Tuning a minibinder against a venom protein

The target is a venom protein from Orbiculariae.

Target sequence: MYGSFCLALFAFAFVQVNGDCNPGKYLVTMEKKELIDVVDCVSKSKDPLLCSKFAACERLMSPRVIFALEECKREVVPDGIKRCTPYSIVFESHEVPEKIFDCVVEKIDKLTLPEKKIMLNFEECTKILFEESCEKKKL

Starting binder: DITDDETYRFQKILRKWFKEDYGFTDADVEELLDRIRAQDPKSIEEAFELAMKYGDEIKARKAAQ

Co-folded model of the target and the binder:
Amino acid sequence: MYGSFCLALFAFAFVQVNGDCNPGKYLVTMEKKELIDVVDCVSKSKDPLLCSKFAACERLMSPRVIFALEECKREVVPDGIKRCTPYSIVFESHEVPEKIFDCVVEKIDKLTLPEKKIMLNFEECTKILFEESCEKKKL
Amino acid sequence: DITDDETYRFQKILRKWFKEDYGFTDADVEELLDRIRAQDPKSIEEAFELAMKYGDEIKARKAAQ
Repeated sequence: MYGSFCLALFAFAFVQVNGDCNPGKYLVTMEKKELIDVVDCVSKSKDPLLCSKFAACERLMSPRVIFALEECKREVVPDGIKRCTPYSIVFESHEVPEKIFDCVVEKIDKLTLPEKKIMLNFEECTKILFEESCEKKKL
Repeated sequence: DITDDETYRFQKILRKWFKEDYGFTDADVEELLDRIRAQDPKSIEEAFELAMKYGDEIKARKAAQ
């Protein structure tokens, strides 16, 4: 088995294309678009409670990811990220959250297996939040 | 090497994270920081790896008590 703990079924195909058996290259197992959709929903909600719930999800991240995320927010938005209020949205376009995500990926060469397990808590938190507050019924 | 700003931000994040997520007391955080310093990490990446290693060791010791 290549890399012993690469997931056997897609370690070869996805790892070769999206970041082989180097677990540190992948901050999250959910797709980037899925995460950006969560951020977009929260950003446009004008709901301080929803924004607070997302911030609580962010605090579940591994400390190294939190460190990189804080640095990337300062780099991408040097004037500061807008406050989430009932009167304004946080991000006016998807471009900023995407730039922040890409910045974090670039700063973290690899995550250890324990750190990746911690990141799953963040992912679960955001998925629950999205299902409860952002997801619309399918037709 | 690790800058003074990085050291400040590192310590601030560790104090919050380990207290909130691992339930560490101030004394536990000081032990964690002392153990990391004793290894004289050469990069912020190494410092975070040590933080998780020693943090998990302290958590396990506390759970055994």

Every structure and every effect on binding described here comes from computation, not experiment.

Problem. In the binder's third helix, F48 rests against target P63, R64 and F67. Is F48Y predicted to undermine what the starting design does well?

Solution. Yes, severely, and the start remains the working design. The mutant has no reliable placement on the target. Tyrosine adds only a hydroxyl, so this largely nonpolar site may lack room or a partner for it.

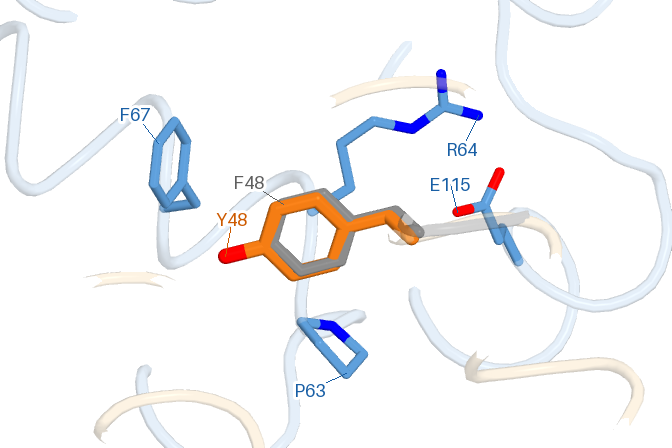
F48Y overlaid on the earlier pose near target P63, R64 and F67, with the old side chain gray, the new one orange and target residues blue. The close-ups each come from a single predicted structure, whose polar contacts are dashed; a bond that most other predictions lack is treated as absent in the text.

Problem. Binder R9, in the first helix, touches target F67 and lies near the similarly charged target R74. Should R9K leave the target more firmly bound?

Solution. No, the predicted hold is far weaker, and no dependable binding mode emerges. Lysine keeps the charge, which suggests that arginine's reach or flat guanidinium group matters.

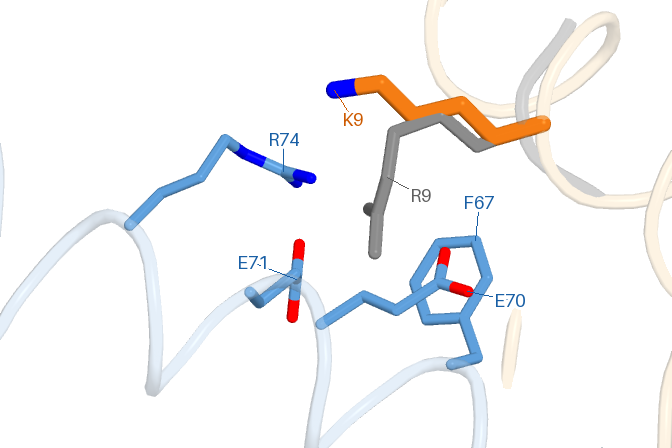
R9K with target F67, E70, E71 and R74.

Problem. W17, in the binder's first helix, hydrogen-bonds to the backbone of target M61 and leans on target P63 and I118. Does W17M lose predicted affinity?

Solution. Yes, a great deal, and the complex becomes uncertain. Methionine is hydrophobic but has neither the broad ring nor its hydrogen-bond donor, and both probably contribute.

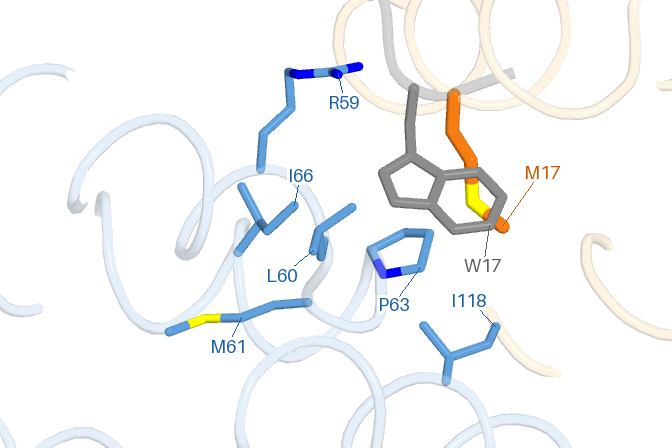
W17M with target M61, P63 and I118.

Problem. Early in the first helix, binder E6 lies against target F67. Does E6L weaken or strengthen the modelled association?

Solution. It weakens it greatly, leaving no convincing arrangement. Leucine might seem a natural neighbor for an aromatic ring, so the old contact does not explain the loss.

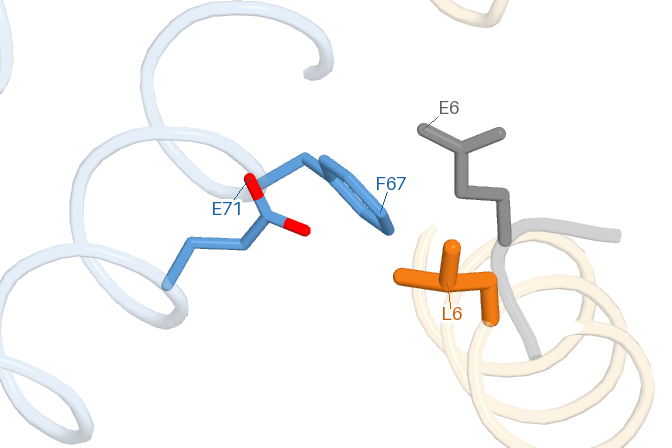
E6L with target F67 and E71.

Problem. Y22, in the binder's first helix, only grazes target I118. Is Y22I expected to undermine the working design?

Solution. Yes, predicted binding falls. I22 makes no lasting target contact, although binder I13 gains one with target E70. The shorter, β-branched side chain may lose reach or support the helix less well.

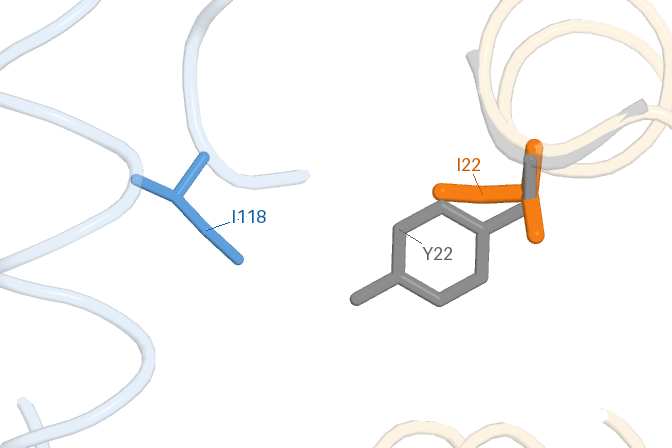
Y22I with target I118.

Problem. Binder R9 still sits against target F67, close to target R74. Would R9Y hold the target more firmly in the model?

Solution. No, less firmly. The binder adopts a different pose, with Y9 against target K53, C125, I128 and L129. Since lysine also loses ground, neither charge nor a flat group alone seems to replace arginine.

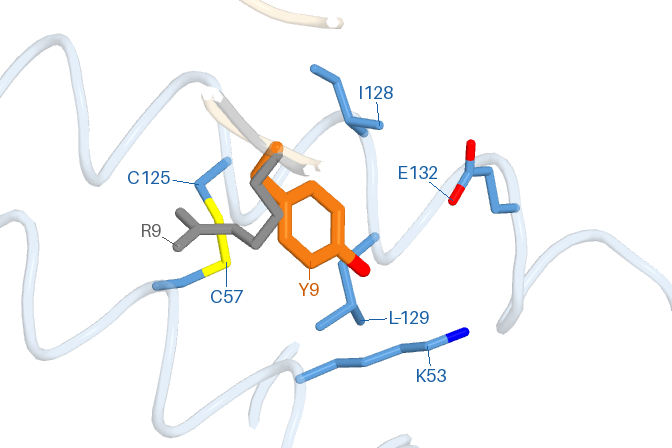
R9Y with target K53, C125, I128 and L129, the old binder overlaid on the mutant's pose.

Problem. E6F places an aromatic ring where the binder's glutamate meets target F67. Does this mutant lose computed affinity?

Solution. Yes, heavily, and it cannot be placed with confidence. Both hydrophobic replacements fare badly, suggesting that this position needs glutamate's charge or polarity.

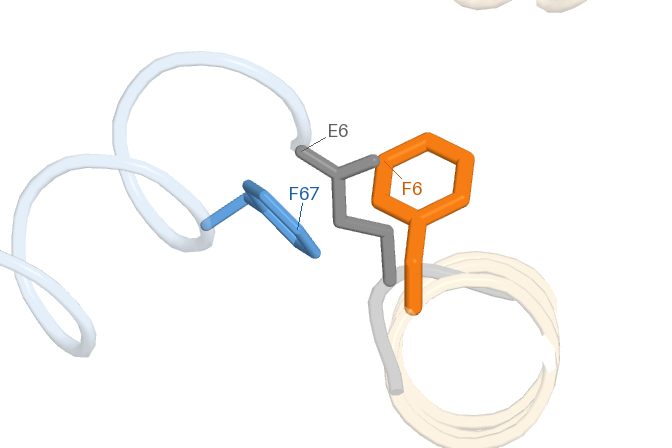
E6F with target F67.

Problem. In the third helix, binder E45 brushes target R64 and K107. Does E45D weaken or strengthen the predicted association?

Solution. It strengthens it, and E45D enters the working design. D45 forms a salt bridge with target R64. Being a methylene shorter, aspartate probably positions the same charge better.

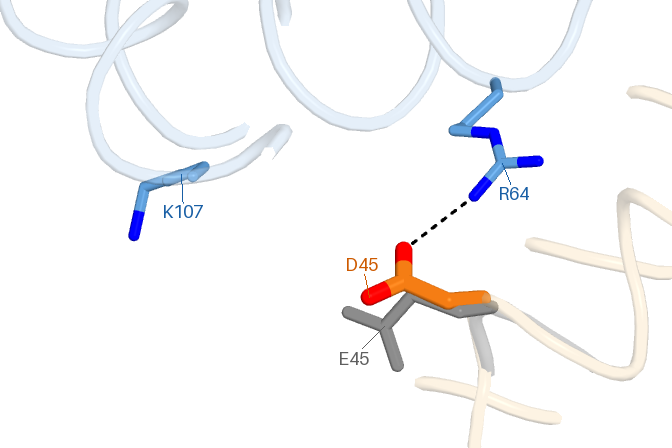
E45D with target R64 and K107.

Problem. With D45 in place, binder F48 still contacts target P63, R64 and F67. Is F48Y predicted to undermine this working design?

Solution. Yes, severely, again without a trustworthy pose. The nearby salt bridge apparently cannot offset the cost of the hydroxyl.

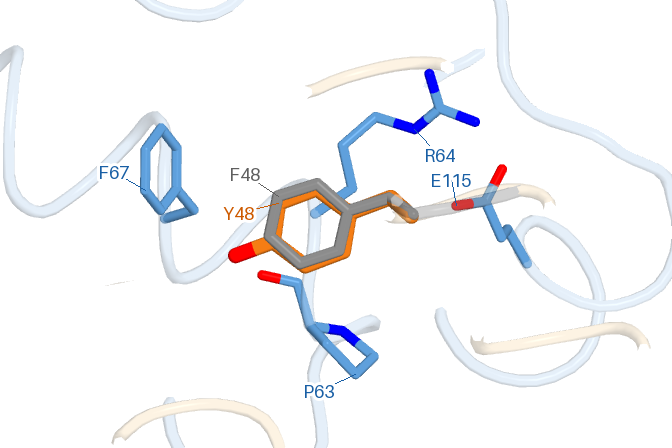
F48Y overlaid on the earlier pose near target P63, R64, F67 and E115.

Problem. Binder L14, in the first helix, makes glancing contact with target P63. Should L14V leave the target more firmly bound?

Solution. No, the predicted hold is about as firm, and L14 stays. V14 has no consistent target contact, so leucine's light touch probably contributes little.

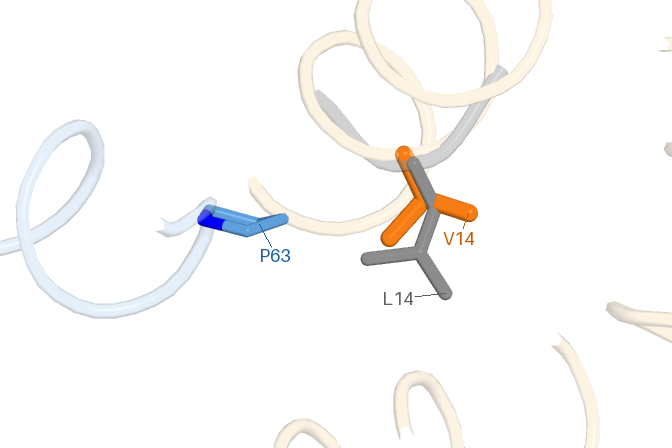
L14V with target P63.

Problem. Binder W17 lies on target P63 and I118 while hydrogen-bonding to the target's M61 backbone. Does W17K lose predicted affinity?

Solution. Yes, it does. K17 hydrogen-bonds to the backbones of target R59, L60 and M61 and still touches P63, but no longer I118. Together with W17M, this suggests that the site prefers a donor and a broad nonpolar surface in one side chain.

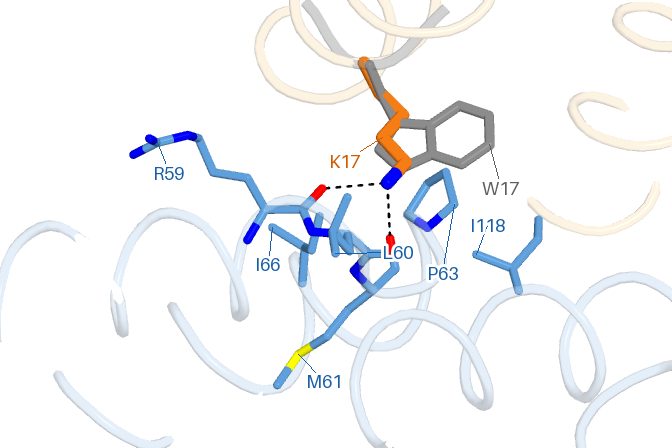
W17K with target R59, L60, M61, P63 and I118.

Problem. Midway along the first helix, binder I13 nestles among target P63, I66, F67 and E70. Does I13F weaken or strengthen the computed association?

Solution. It weakens it. F13 keeps the same partners, but binder E6 and R9 lose their contacts with target F67, including R9's hydrogen bond to its backbone. Binder R9 now meets target R74, and binder F10 meets target F67. The larger ring seems to disturb its neighbors' fit.

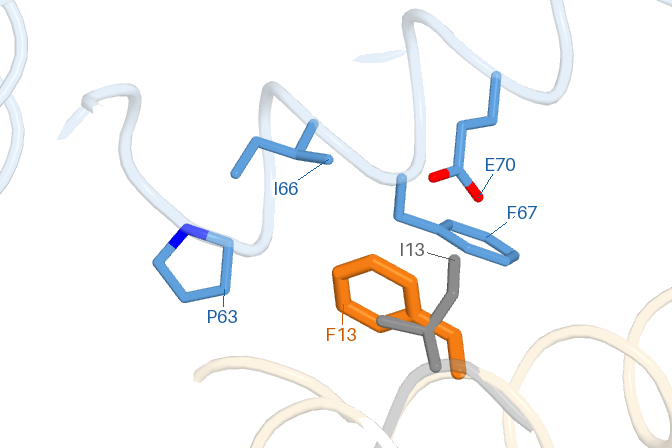
I13F with target P63, I66, F67 and E70, the old binder overlaid on the mutant's pose.

Problem. Binder E49, in the third helix, forms a salt bridge with target R64 and touches target T112. Is E49D expected to undermine the working design?

Solution. No, it improves predicted binding and is carried forward with E45D. D49 keeps the bridge, leaves target T112 and lies near the negatively charged target E115, while binder D45 gains a backbone hydrogen bond to target R64. The shorter acid may let that arginine settle closer to the helix.

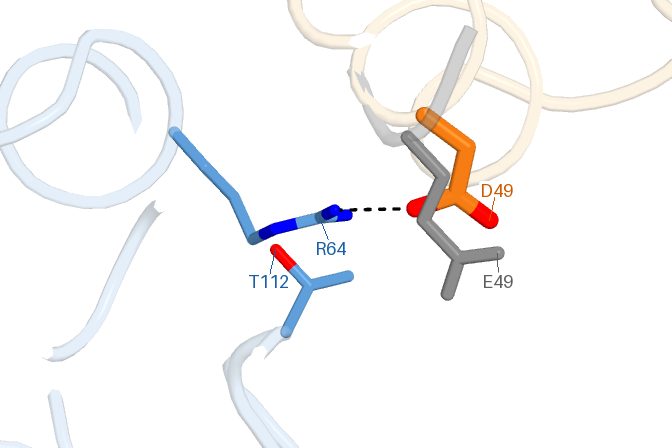
E49D with target R64 and T112.

Problem. Late in the first helix, binder D21 only just reaches target R59 and L60. Would D21Q hold the target more firmly in the model?

Solution. Yes, more firmly, and the substitution joins the working design. Q21 hydrogen-bonds to the backbone of target R59. Glutamine is longer and, unlike charged aspartate, can donate to a backbone carbonyl, which plausibly explains the gain.

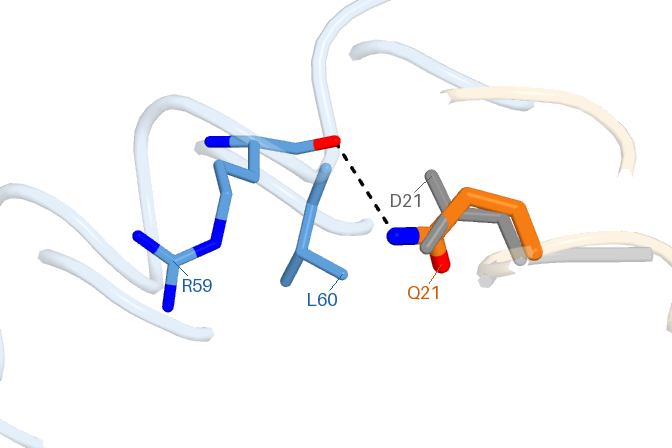
D21Q with target R59 and L60.

Problem. The binder now carries Q21, D45 and D49, and its F48 remains against target P63, R64 and F67. Does F48Y lose predicted affinity here?

Solution. Yes, it does. This time Y48 is placed against the same target residues, so the contacts alone do not explain the loss. Burying a hydroxyl remains a plausible cost.

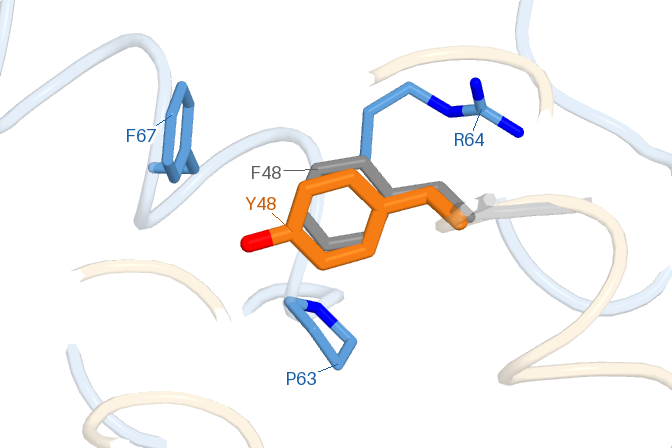
F48Y with target P63, R64 and F67.

Problem. Binder F10, in the first helix, skims target F67. Does F10R weaken or strengthen the modelled association?

Solution. It does neither appreciably, and F10 stays. R10 also skims target F67. Binder L14 gains contact with target P63, while binder R9 loses its hydrogen bond to the target's F67 backbone and its salt bridge with target E70. These shifts may roughly cancel.

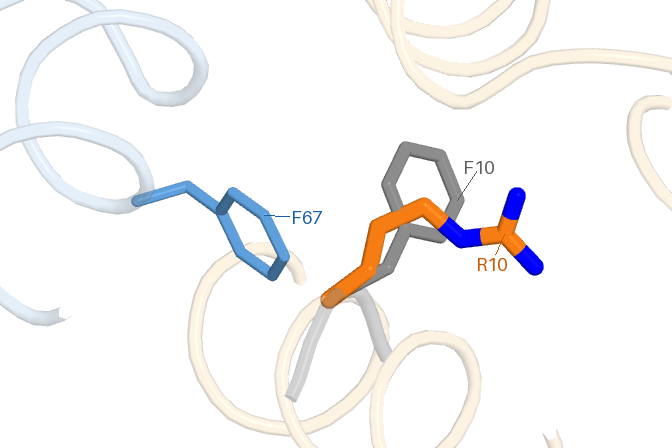
F10R with target F67.

The best design in the series combines D21Q, E45D and E49D, and is predicted to bind far better than the start, with a confidently modelled interface.

Its sequence: DITDDETYRFQKILRKWFKEQYGFTDADVEELLDRIRAQDPKSIDEAFDLAMKYGDEIKARKAAQ

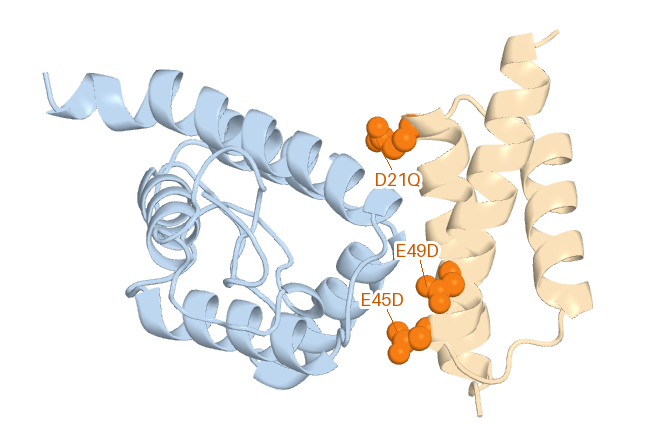
The whole final complex, with the target pale blue, the binder pale orange and the side chains of D21Q, E45D and E49D as orange spheres.

The predictions favor a binder that covers target P63, I66, F67 and I118 with nonpolar side chains, here I13, W17, I44, F48 and M52, though I44 and M52 are not varied. Binder position 13 prefers isoleucine to a bulkier ring, 17 a large ring with a donor, and 48 a ring without a hydroxyl.

Around that core, they favor short acids at binder positions 45 and 49 for target R64, glutamine at 21 for the target's R59 backbone, and arginine at 9 for target F67 and E70. The binder tolerates F10R and L14V without benefit. The predictions argue against leucine or phenylalanine at 6, isoleucine at 22, and even the conservative-looking R9K and F48Y.